Substitutions in an antibody Fv directed at a bacterial PepSY domain-containing protein

Target sequence: MPDRTTLCVGDRIRLLAVPACDLAQREREIAAGNVNPNATATVIERIIANDPIVTIERVDKFGAAWFEVEFAEADGIHYHSLTILDDESWERLDP

Starting Fv: VH: QVQLQESGPGLVAPSQSLSITCTVSGFSLSEARMNWVRQPPGKGLEWLGMIFRKGDPIYNSALKSRLSISKDNSKSQVFLKMNSLHTDDTARYYCARLQSYALNYWGQGTTVTVSS VL: DIVLTQSPASLSASVGETVTITCRASGNLDDKVAWYQQKQGKSPQLLVYYADELGDGVPSRFSGSGSGTQYSLKINSLQPDDFGSYYCQHSGSTKITFGGGTKLEIK

Predicted complex (target, then binder):
């Protein structure tokens, strides 16, 4: 089990999959009306498809590590910020 | 130590242009998303725009025709230009860094007064 | 475009009291909500981000909560240093929106 508490700003990781909780949230949104699916799962899928390697940019006082991405959409550049979970969705890259 | 500092003209005449510089230190500007926010006297905060890491800007749609945001990563500077000034543009102008969907570092702001 | 409606616009409270400020949105914010404190003559300072995460150095008497279209900032045990204005903010992928602000005066 990867441990996010060892991550520091500047560390690089590879995203492997959408976290199970974000997939479950997408399923709940679909069941509730399927109008606005969970955007987090879609963002992570796009990151993995484009460039799954991200850099840790902030570690907050509770130990959560955050990374940020920009990628092109039809209507311009979009910004997203996401946190790392203690799960199998990522792996640390060597320095 | 993260620091942001705005420098602007102080007093500007209507119909002229405003130029403000935000100088940053303690982080690499090339890795940051920088924002401009203004606050008229006694009023709330108004977002003006953001410049992405790669240098593409986006703007508040109500002001887009008059705004230009740019940066020079090597000088650690972000620039705001606003054309065709009105007295309603009198405000304190801030630069701020966006991380984790929040503006977690702010400059002290610089006051710009638009008056004839 | 998302519209943020902040309430109350102003309030007065005594030291030691607990207050709650509310931010309502015209659409789902997906917890991408921040709260700022601005003391007279100073820059805004981050209190809460991502709906309920405390910013660095922020005392635990501040807390954020909410989901969907309604979010709140709670201040327990008000201190004299807590007076000022408070703003909610939403960050989308391409724009930032602020609430109208709440002025907190301490008796």
């Amino acid at each position: 089990m990867p441990d996010r508490t060892t991550l520091c700003v500047g560390d690089r990781i590879r995203l492997l999959a959408v976290p199970a909780c974000d997939l479950a949230q997408r399923e709940r949104e679909i069941a509730a009306g399927n109008v606005n699916p969970n955007a987090t799962a879609t963002v992570i899928e796009r990151i993995i498809a484009n460039d799954p390697i991200v850099t840790i940019e902030r570690v907050d006082k509770f130990g959560a590590a955050w990374f940020e991405v920009e990628f092109a959409e039809a209507d311009g550049i979009h910004y997203h910020s996401l946190t790392i979970l203690d799960d199998e969705s990522w792996e640390r890259l060597d320095p | 130590q993260v620091q942001l500092q705005e420098s602007g003209p102080g007093l500007v005449a209507p119909s002229q242009s405003l130029s403000i510089t935000c100088t940053v230190s303690g982080f690499s500007l090339s890795e940051a998303r920088m924002n401009w926010v203004r606050q008229p006297p006694g009023k709330g905060l108004e977002w003006l725009g953001m410049i992405f890491r790669k240098g593409d800007p986006i703007y508040n749609s109500a002001l887009k025709s008059r705004l230009s945001i740019s940066k020079d990563n090597s000088k650690s500077q972000v620039f705001l230009k606003m054309n065709s000034l009105h007295t309603d543009d009198t405000a304190r102008y801030y630069c701020a860094r966006l991380q984790s969907y929040a503006l977690n570092y702010w400059g002290q702001g610089t006051t710009v007064t638009v008056s004839s | 475009d998302i519209v943020l409606t902040q309430s109350p616009a102003s309030l007065s409270a005594s030291v030691g009291e607990t207050v709650t400020i509310t931010c309502r949105a015209s659409g789902n914010l997906d917890d991408k909500v921040a709260w700022y404190q601005q003391k007279q003559g100073k820059s805004p300072q981050l209190l809460v981000y991502y709906a309920d995460e405390l910013g660095d150095g922020v005392p635990s008497r501040f807390s954020g909560s909410g989901s969907g279209t309604q979010y709140s900032l709670k201040i327990n045990s008000l201190q004299p240093d807590d007076f000022g204005s408070y703003y909610c903010q939403h960050s989308g992928s391409t724009k930032i929106t602020f609430g109208g602000g709440t002025k907190l005066e301490i008796k």

The site on this PepSY domain-containing protein lies mostly on strands, combining acidic residues (E57, D60, E68, E70), the basic R58, and ring-bearing or hydrophobic residues (W66, I77, H78, Y79, H80). Residues are numbered sequentially along each chain. All structures and outcomes described here are model predictions, and none has been measured. Each mutant is made from, and compared with, the working design, the best one up to that point.

(1) Heavy-chain R53K/S100K with light-chain S93F is predicted to be strongly deleterious. The mutant cannot be placed reliably on the target. The original heavy-chain R53 forms salt bridges with target E57 and E68, heavy-chain S100 lies against target W66, and light-chain S93 hydrogen-bonds to target H78. Lysine may reach both glutamates less well than arginine, and the larger replacements for serine may crowd the interface.

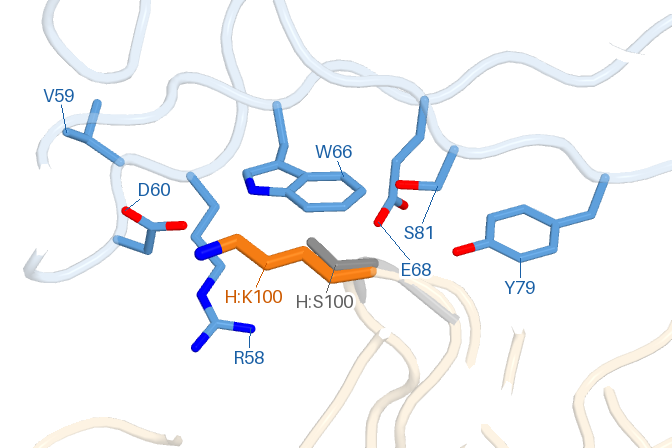
Heavy-chain S100K is overlaid on the earlier pose near target R58, W66, E68 and Y79, with the old side chain gray, the new one orange and target residues blue. Throughout, dashed lines are the polar contacts of just the one model drawn; the text follows the consensus of the predictions, so the two can differ.

(2) Heavy-chain Y101Q with light-chain Y49Q/E53Q is expected to hurt, and its binding mode is uncertain. Light-chain E53Q removes a negative charge near target D60, but two rings also go: heavy-chain Y101 against target Y79, H80 and S81, and light-chain Y49 against target R58. Their loss may outweigh any relief of repulsion.

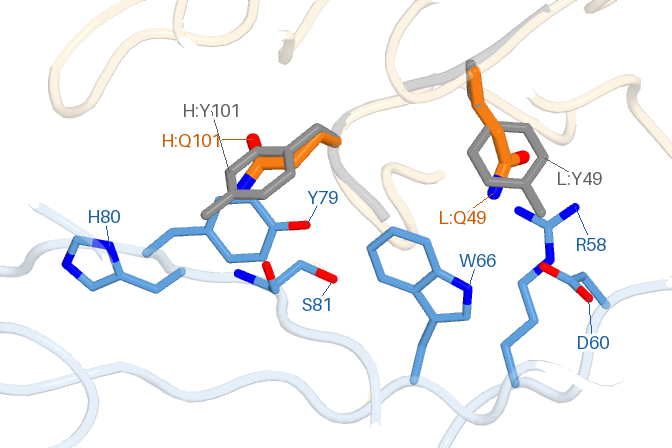
Heavy-chain Y101Q and light-chain Y49Q are overlaid on the earlier pose near target R58, Y79, H80 and S81.

(3) Heavy-chain E31K/Q99L with light-chain Y50R is predicted to boost binding, and becomes the working design. Heavy-chain L99 trades a hydrogen bond to the target E57 backbone for packing against R58. Light-chain R50 keeps contact with target W66 and bonds to S81, while heavy-chain N104 gains a bond to target R58. Heavy-chain K31 only grazes target E57, though its charge may suit the acidic surroundings. The contributions cannot be separated.

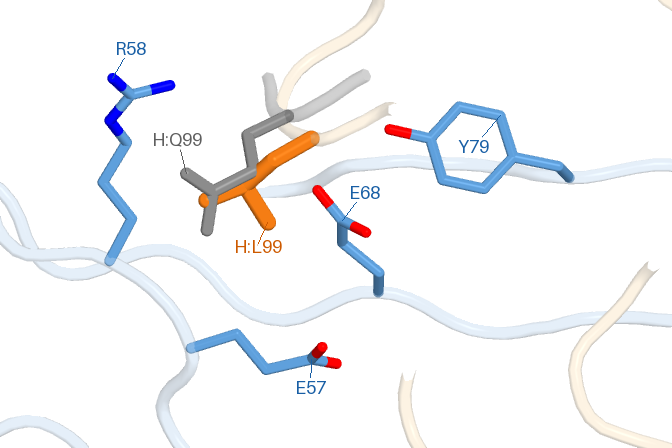
Heavy-chain Q99L is shown with target E57, R58, E68 and Y79.

(4) Heavy-chain F52W with light-chain R50Y/T94N is expected to reduce affinity sharply, and yields no dependable structure. In the working design, heavy-chain F52 rests against target E70 and I77, where tryptophan may be too bulky. Light-chain R50Y removes the side chain that bonds to target S81, whereas light-chain T94 has little contact to lose.

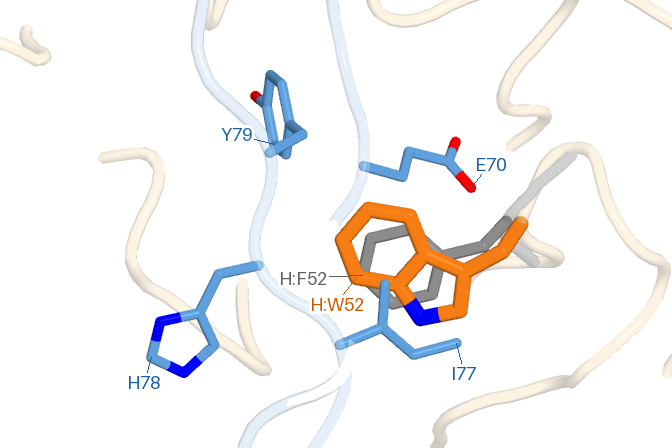
Heavy-chain F52W is shown with target E70, I77, H78 and Y79.

(5) Heavy-chain R33S/D56Y/S100D is predicted to be very harmful, leaving the docking unresolved. The substitutions remove the salt bridges from R33 to target E68 and E70, enlarge the residue touching target I77, and add a carboxylate where the backbone bonds to target E68. Charge repulsion is a plausible cause.

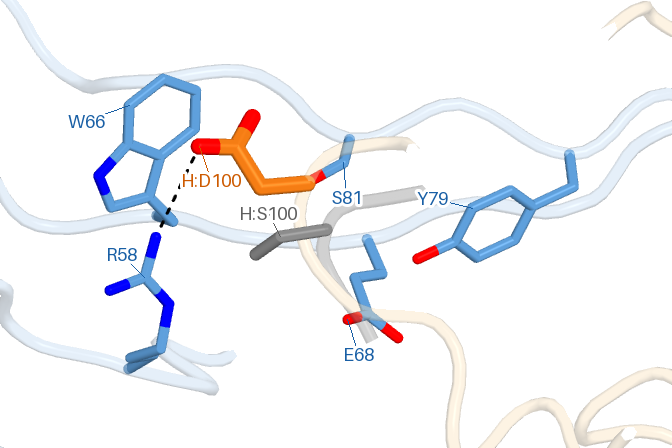
Heavy-chain S100D is shown with target R58, W66, E68 and Y79.

(6) Heavy-chain R33F alone is expected to enhance affinity and is carried forward. The salt bridges to target E68 and E70 disappear, but the ring lies against both glutamates and Y79, and heavy-chain F52 gains contact with target H78 and Y79. Covering this surface with a flat, nonpolar group appears to be worth more than pairing its charges, which carries a desolvation cost.

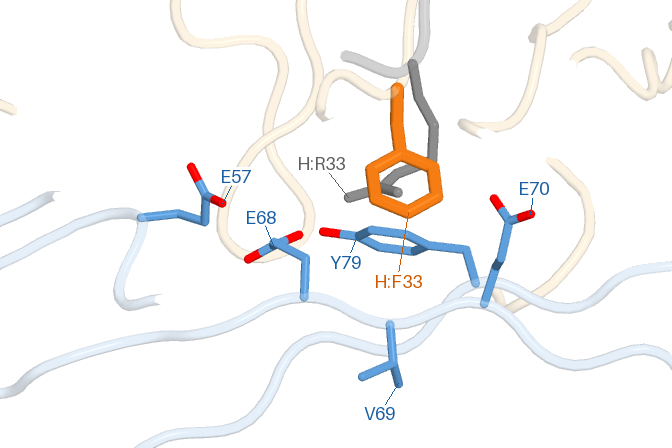
Heavy-chain R33F is shown with target E68, E70 and Y79.

(7) Light-chain R50Y/S91A/G92D is predicted to be beneficial and becomes the working design. The restored Y50 contacts target W66, as arginine did, and its ring may suit the indole better. A91 and D92 make little or no contact. Light-chain S93 regains its hydrogen bond to target H78 but loses one to the Y79 backbone. These modest shifts do not clearly explain the gain.

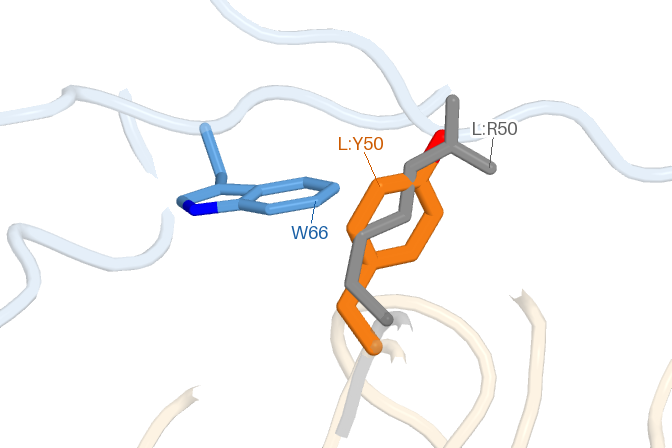
Light-chain R50Y is shown with target W66.

(8) Heavy-chain F52V/L98H with light-chain Y50L is expected to hurt badly. Heavy-chain V52 still touches target E70 and I77 but no longer reaches H78 or Y79, presumably because it is too short. The other two positions keep their partners, target Y79 and W66. The salt bridge from heavy-chain R97 to target E57 and the backbone bond from heavy-chain Y101 to target Y79 also vanish.

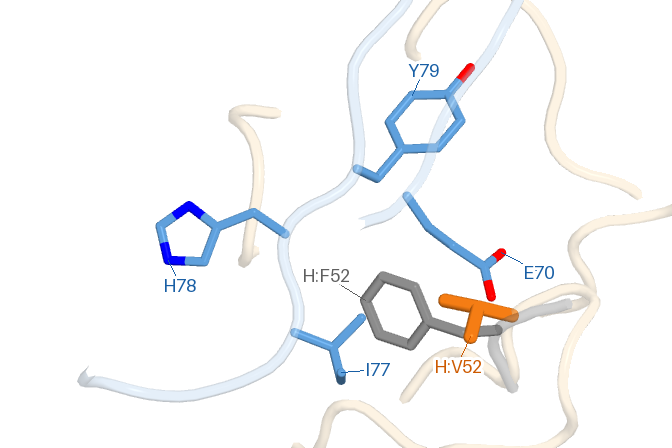
Heavy-chain F52V is shown with target E70, I77, H78 and Y79.

(9) Heavy-chain F52M/R53H with light-chain Y49R is predicted to be neutral, and the working design stands. Heavy-chain M52 keeps all four of phenylalanine's partners, suggesting that a long, flexible side chain can substitute here. Heavy-chain H53 loses the salt bridge to target E57 but retains the backbone bond to E70. Light-chain R49 brings a like charge beside target R58. New packing against target V69 and E70 may offset these costs.

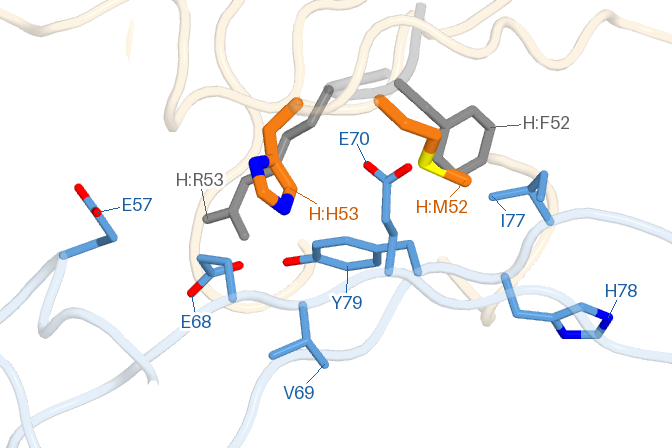
Heavy-chain F52M/R53H is shown with target E57, E68, E70, I77 and Y79.

(10) Heavy-chain L99D/Y101L/N104L is predicted to diminish binding greatly. D99 gains a salt bridge with target R58 but sits near the like-charged E68. L101 loses tyrosine's contact with target H80 and its bond to the S81 backbone, and L104 cannot hydrogen-bond to target R58. With the heavy-chain R97 salt bridge also gone, one new ion pair seems poor compensation.

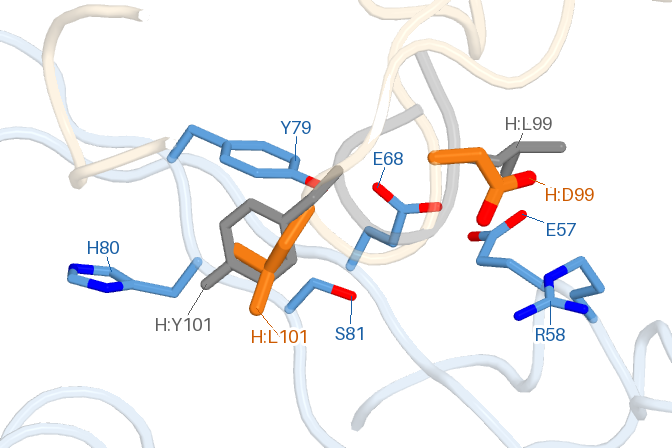
Heavy-chain L99D/Y101L is shown with target R58, E68, Y79, H80 and S81.

(11) Heavy-chain S100G with light-chain Y50I/S93H is predicted to be harmful. Light-chain H93 adds contact with target N38 and H80, though it loses the hydrogen bond to H78, and light-chain I50 still touches target W66. Heavy-chain G100, however, gives up serine's bond to target R58 and its contact with W66, which light-chain Y49 also leaves. Thinner coverage of W66 may explain the decline.

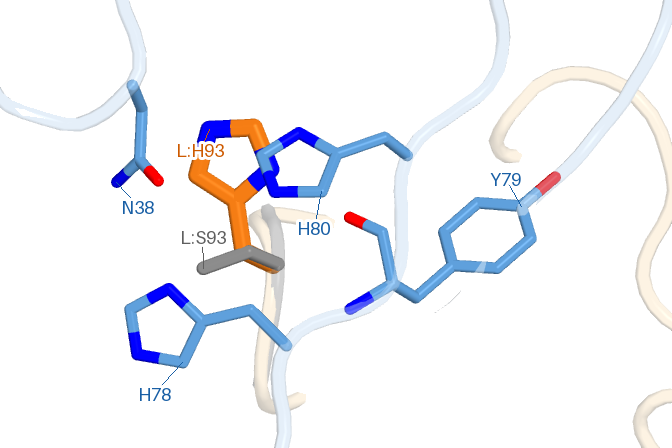
Light-chain S93H is shown with target N38, H78, Y79 and H80.

(12) Heavy-chain F33Y/L99F/S100G is expected to reduce affinity substantially. Y33 adds a hydrogen bond to target E70, and F99 spreads across target E57, R58, W66 and E68. Yet S100's side-chain contacts are lost, as are the links from heavy-chain R97, Y101 and N104 to target E57, Y79 and R58, respectively. Added bulk and a flexible glycine may unsettle the loop.

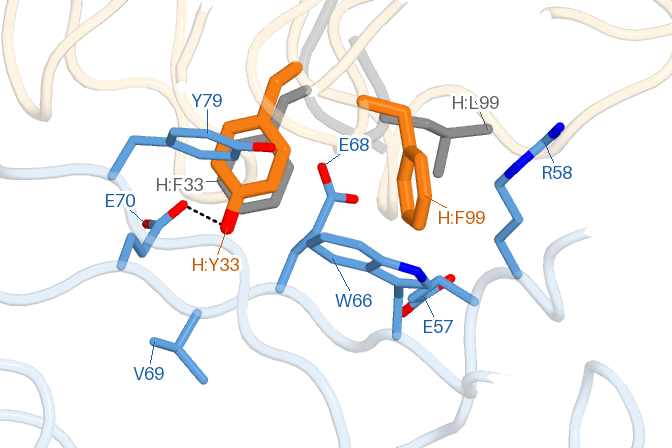
Heavy-chain F33Y/L99F is shown with target E57, R58, W66, E68, E70 and Y79.

(13) Light-chain I96L is predicted to be harmless but brings no gain, so it is not kept. Neither side chain makes lasting contact with the target.

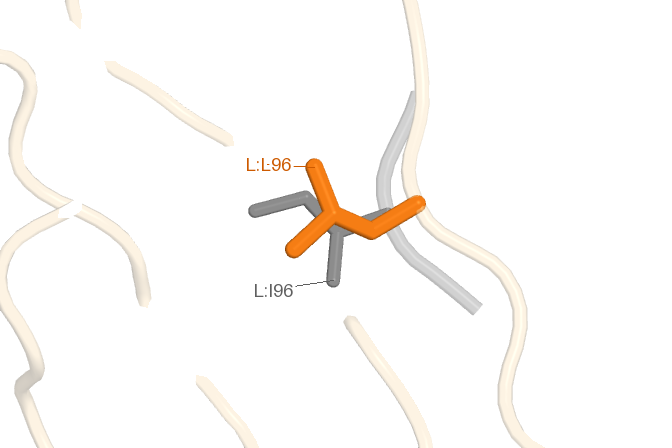
Light-chain I96L is shown, with no target residue near enough to draw.

(14) Heavy-chain F52H/R53N/Y101T is predicted to be severely deleterious, and no trustworthy complex emerges. It removes the phenyl ring covering target I77 to Y79, the salt bridge to target E57, and the tyrosine lying along target Y79 to S81. The smaller, polar replacements probably cannot fill these spaces.

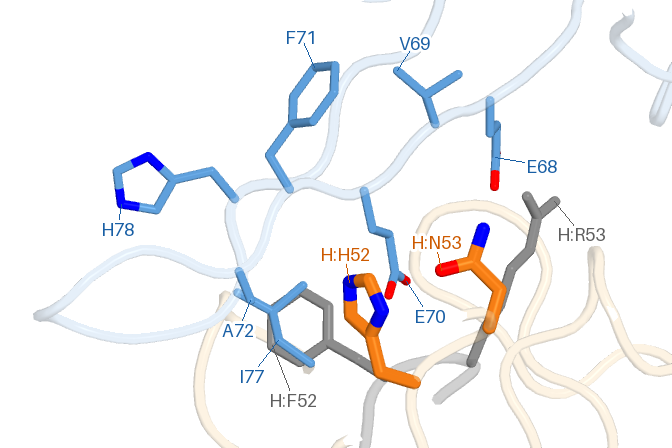
Heavy-chain F52H/R53N is shown with target E68, E70, I77 and H78.

(15) Heavy-chain L98F/N104D with light-chain S93G is expected to hurt considerably. Heavy-chain F98 still meets target Y79, but heavy-chain D104 loses the bond to target R58 despite its complementary charge. Light-chain G93 keeps its backbone pairing with target Y79 and loses H78. Heavy-chain R97, S100 and Y101 each lose an interaction, suggesting that their loop shifts.

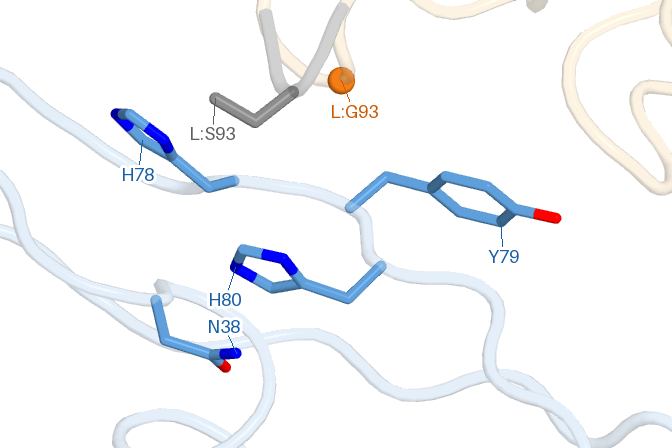
Light-chain S93G is shown with target H78, Y79 and H80.

(16) Heavy-chain F33T alone is predicted to diminish binding. Threonine hydrogen-bonds to target E70 but abandons the ring's packing against E68, E70 and Y79, and heavy-chain F52 and light-chain S93 each lose an interaction with target H78. As in mutant 6, surface coverage seems to matter more here than a polar bond.

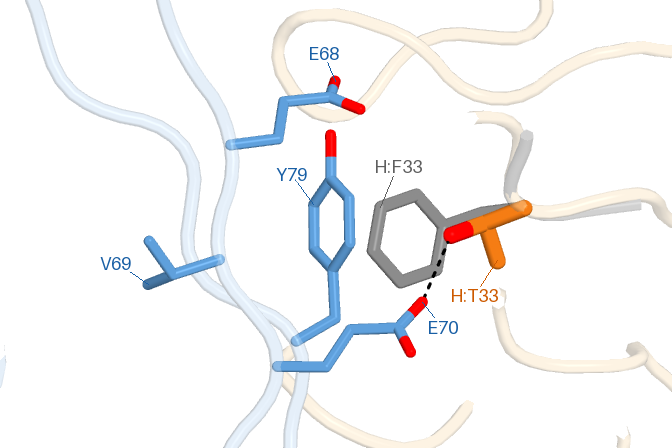
Heavy-chain F33T is shown with target E68, E70 and Y79.

(17) Heavy-chain F33I/Y101I with light-chain Y49H is predicted to be highly harmful, and its placement is unreliable. Both heavy-chain rings normally touch target Y79, and branched isoleucine may reproduce their flat faces poorly. The light-chain substitution also shrinks the ring lying against target R58 and W66.

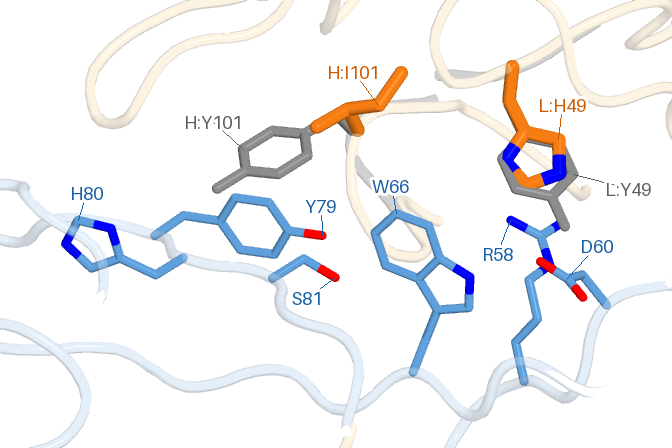
Heavy-chain Y101I and light-chain Y49H are overlaid on the earlier pose near target R58, W66, Y79 and H80.

(18) Heavy-chain S100L/Y101F with light-chain L54A is expected to reduce affinity markedly. Heavy-chain L100 touches target R58 and W66 but cannot make serine's hydrogen bond to R58. Heavy-chain F101 preserves the ring contacts while losing the bond to the target S81 backbone. Light-chain position 54 only brushes target K61 in either form. The two missing hydroxyls are plausible causes, although neither is tested alone.

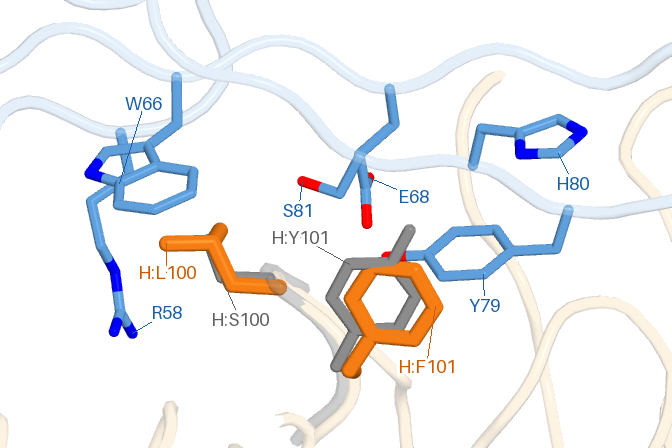
Heavy-chain S100L/Y101F is shown with target R58, W66, Y79, H80 and S81.

The best design overall is mutant 7, which has a confidently modelled interface and is predicted to bind far better than the starting Fv. It carries heavy-chain E31K/R33F/Q99L and light-chain S91A/G92D, with light-chain position 50 back at tyrosine.

Final Fv: VH: QVQLQESGPGLVAPSQSLSITCTVSGFSLSKAFMNWVRQPPGKGLEWLGMIFRKGDPIYNSALKSRLSISKDNSKSQVFLKMNSLHTDDTARYYCARLLSYALNYWGQGTTVTVSS VL: DIVLTQSPASLSASVGETVTITCRASGNLDDKVAWYQQKQGKSPQLLVYYADELGDGVPSRFSGSGSGTQYSLKINSLQPDDFGSYYCQHADSTKITFGGGTKLEIK

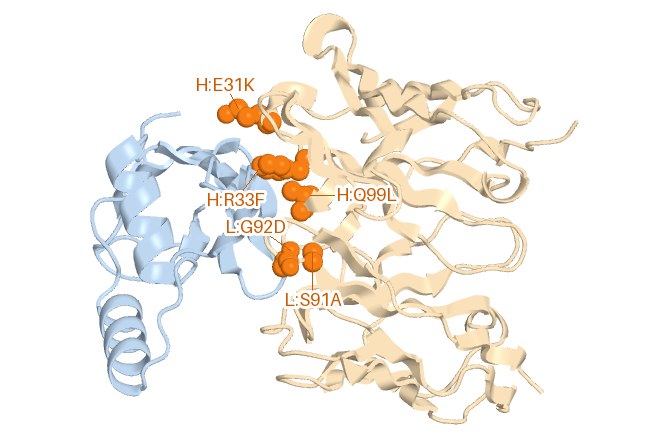
The final complex is shown with the target pale blue, the binder pale orange and the side chains that differ from the start as orange spheres.

The predictions favor a binder that surrounds target Y79 and bonds to its backbone. The clearest preference, supported by single substitutions, is for phenylalanine over arginine or threonine at heavy-chain position 33. Evidence elsewhere comes from combined substitutions and is less certain. It favors phenylalanine, or possibly methionine, at heavy-chain 52 across target I77 to Y79, leucine at heavy-chain 98 against target Y79, and tyrosine at heavy-chain 101 for both its ring and its hydroxyl.

Around this core, the favored design pairs heavy-chain R53 and R97 with target E57, hydrogen-bonds heavy-chain S100 and N104 to target R58, and sets light-chain S93 against target H78 and light-chain Y49 and Y50 against target W66. The predictions argue against replacing heavy-chain S100 or Y101, shortening heavy-chain F52 to valine, and placing acidic residues near target E68. A new contact appears to be worth little if the heavy-chain loop spanning positions 97 to 104 loses its existing bonds in exchange.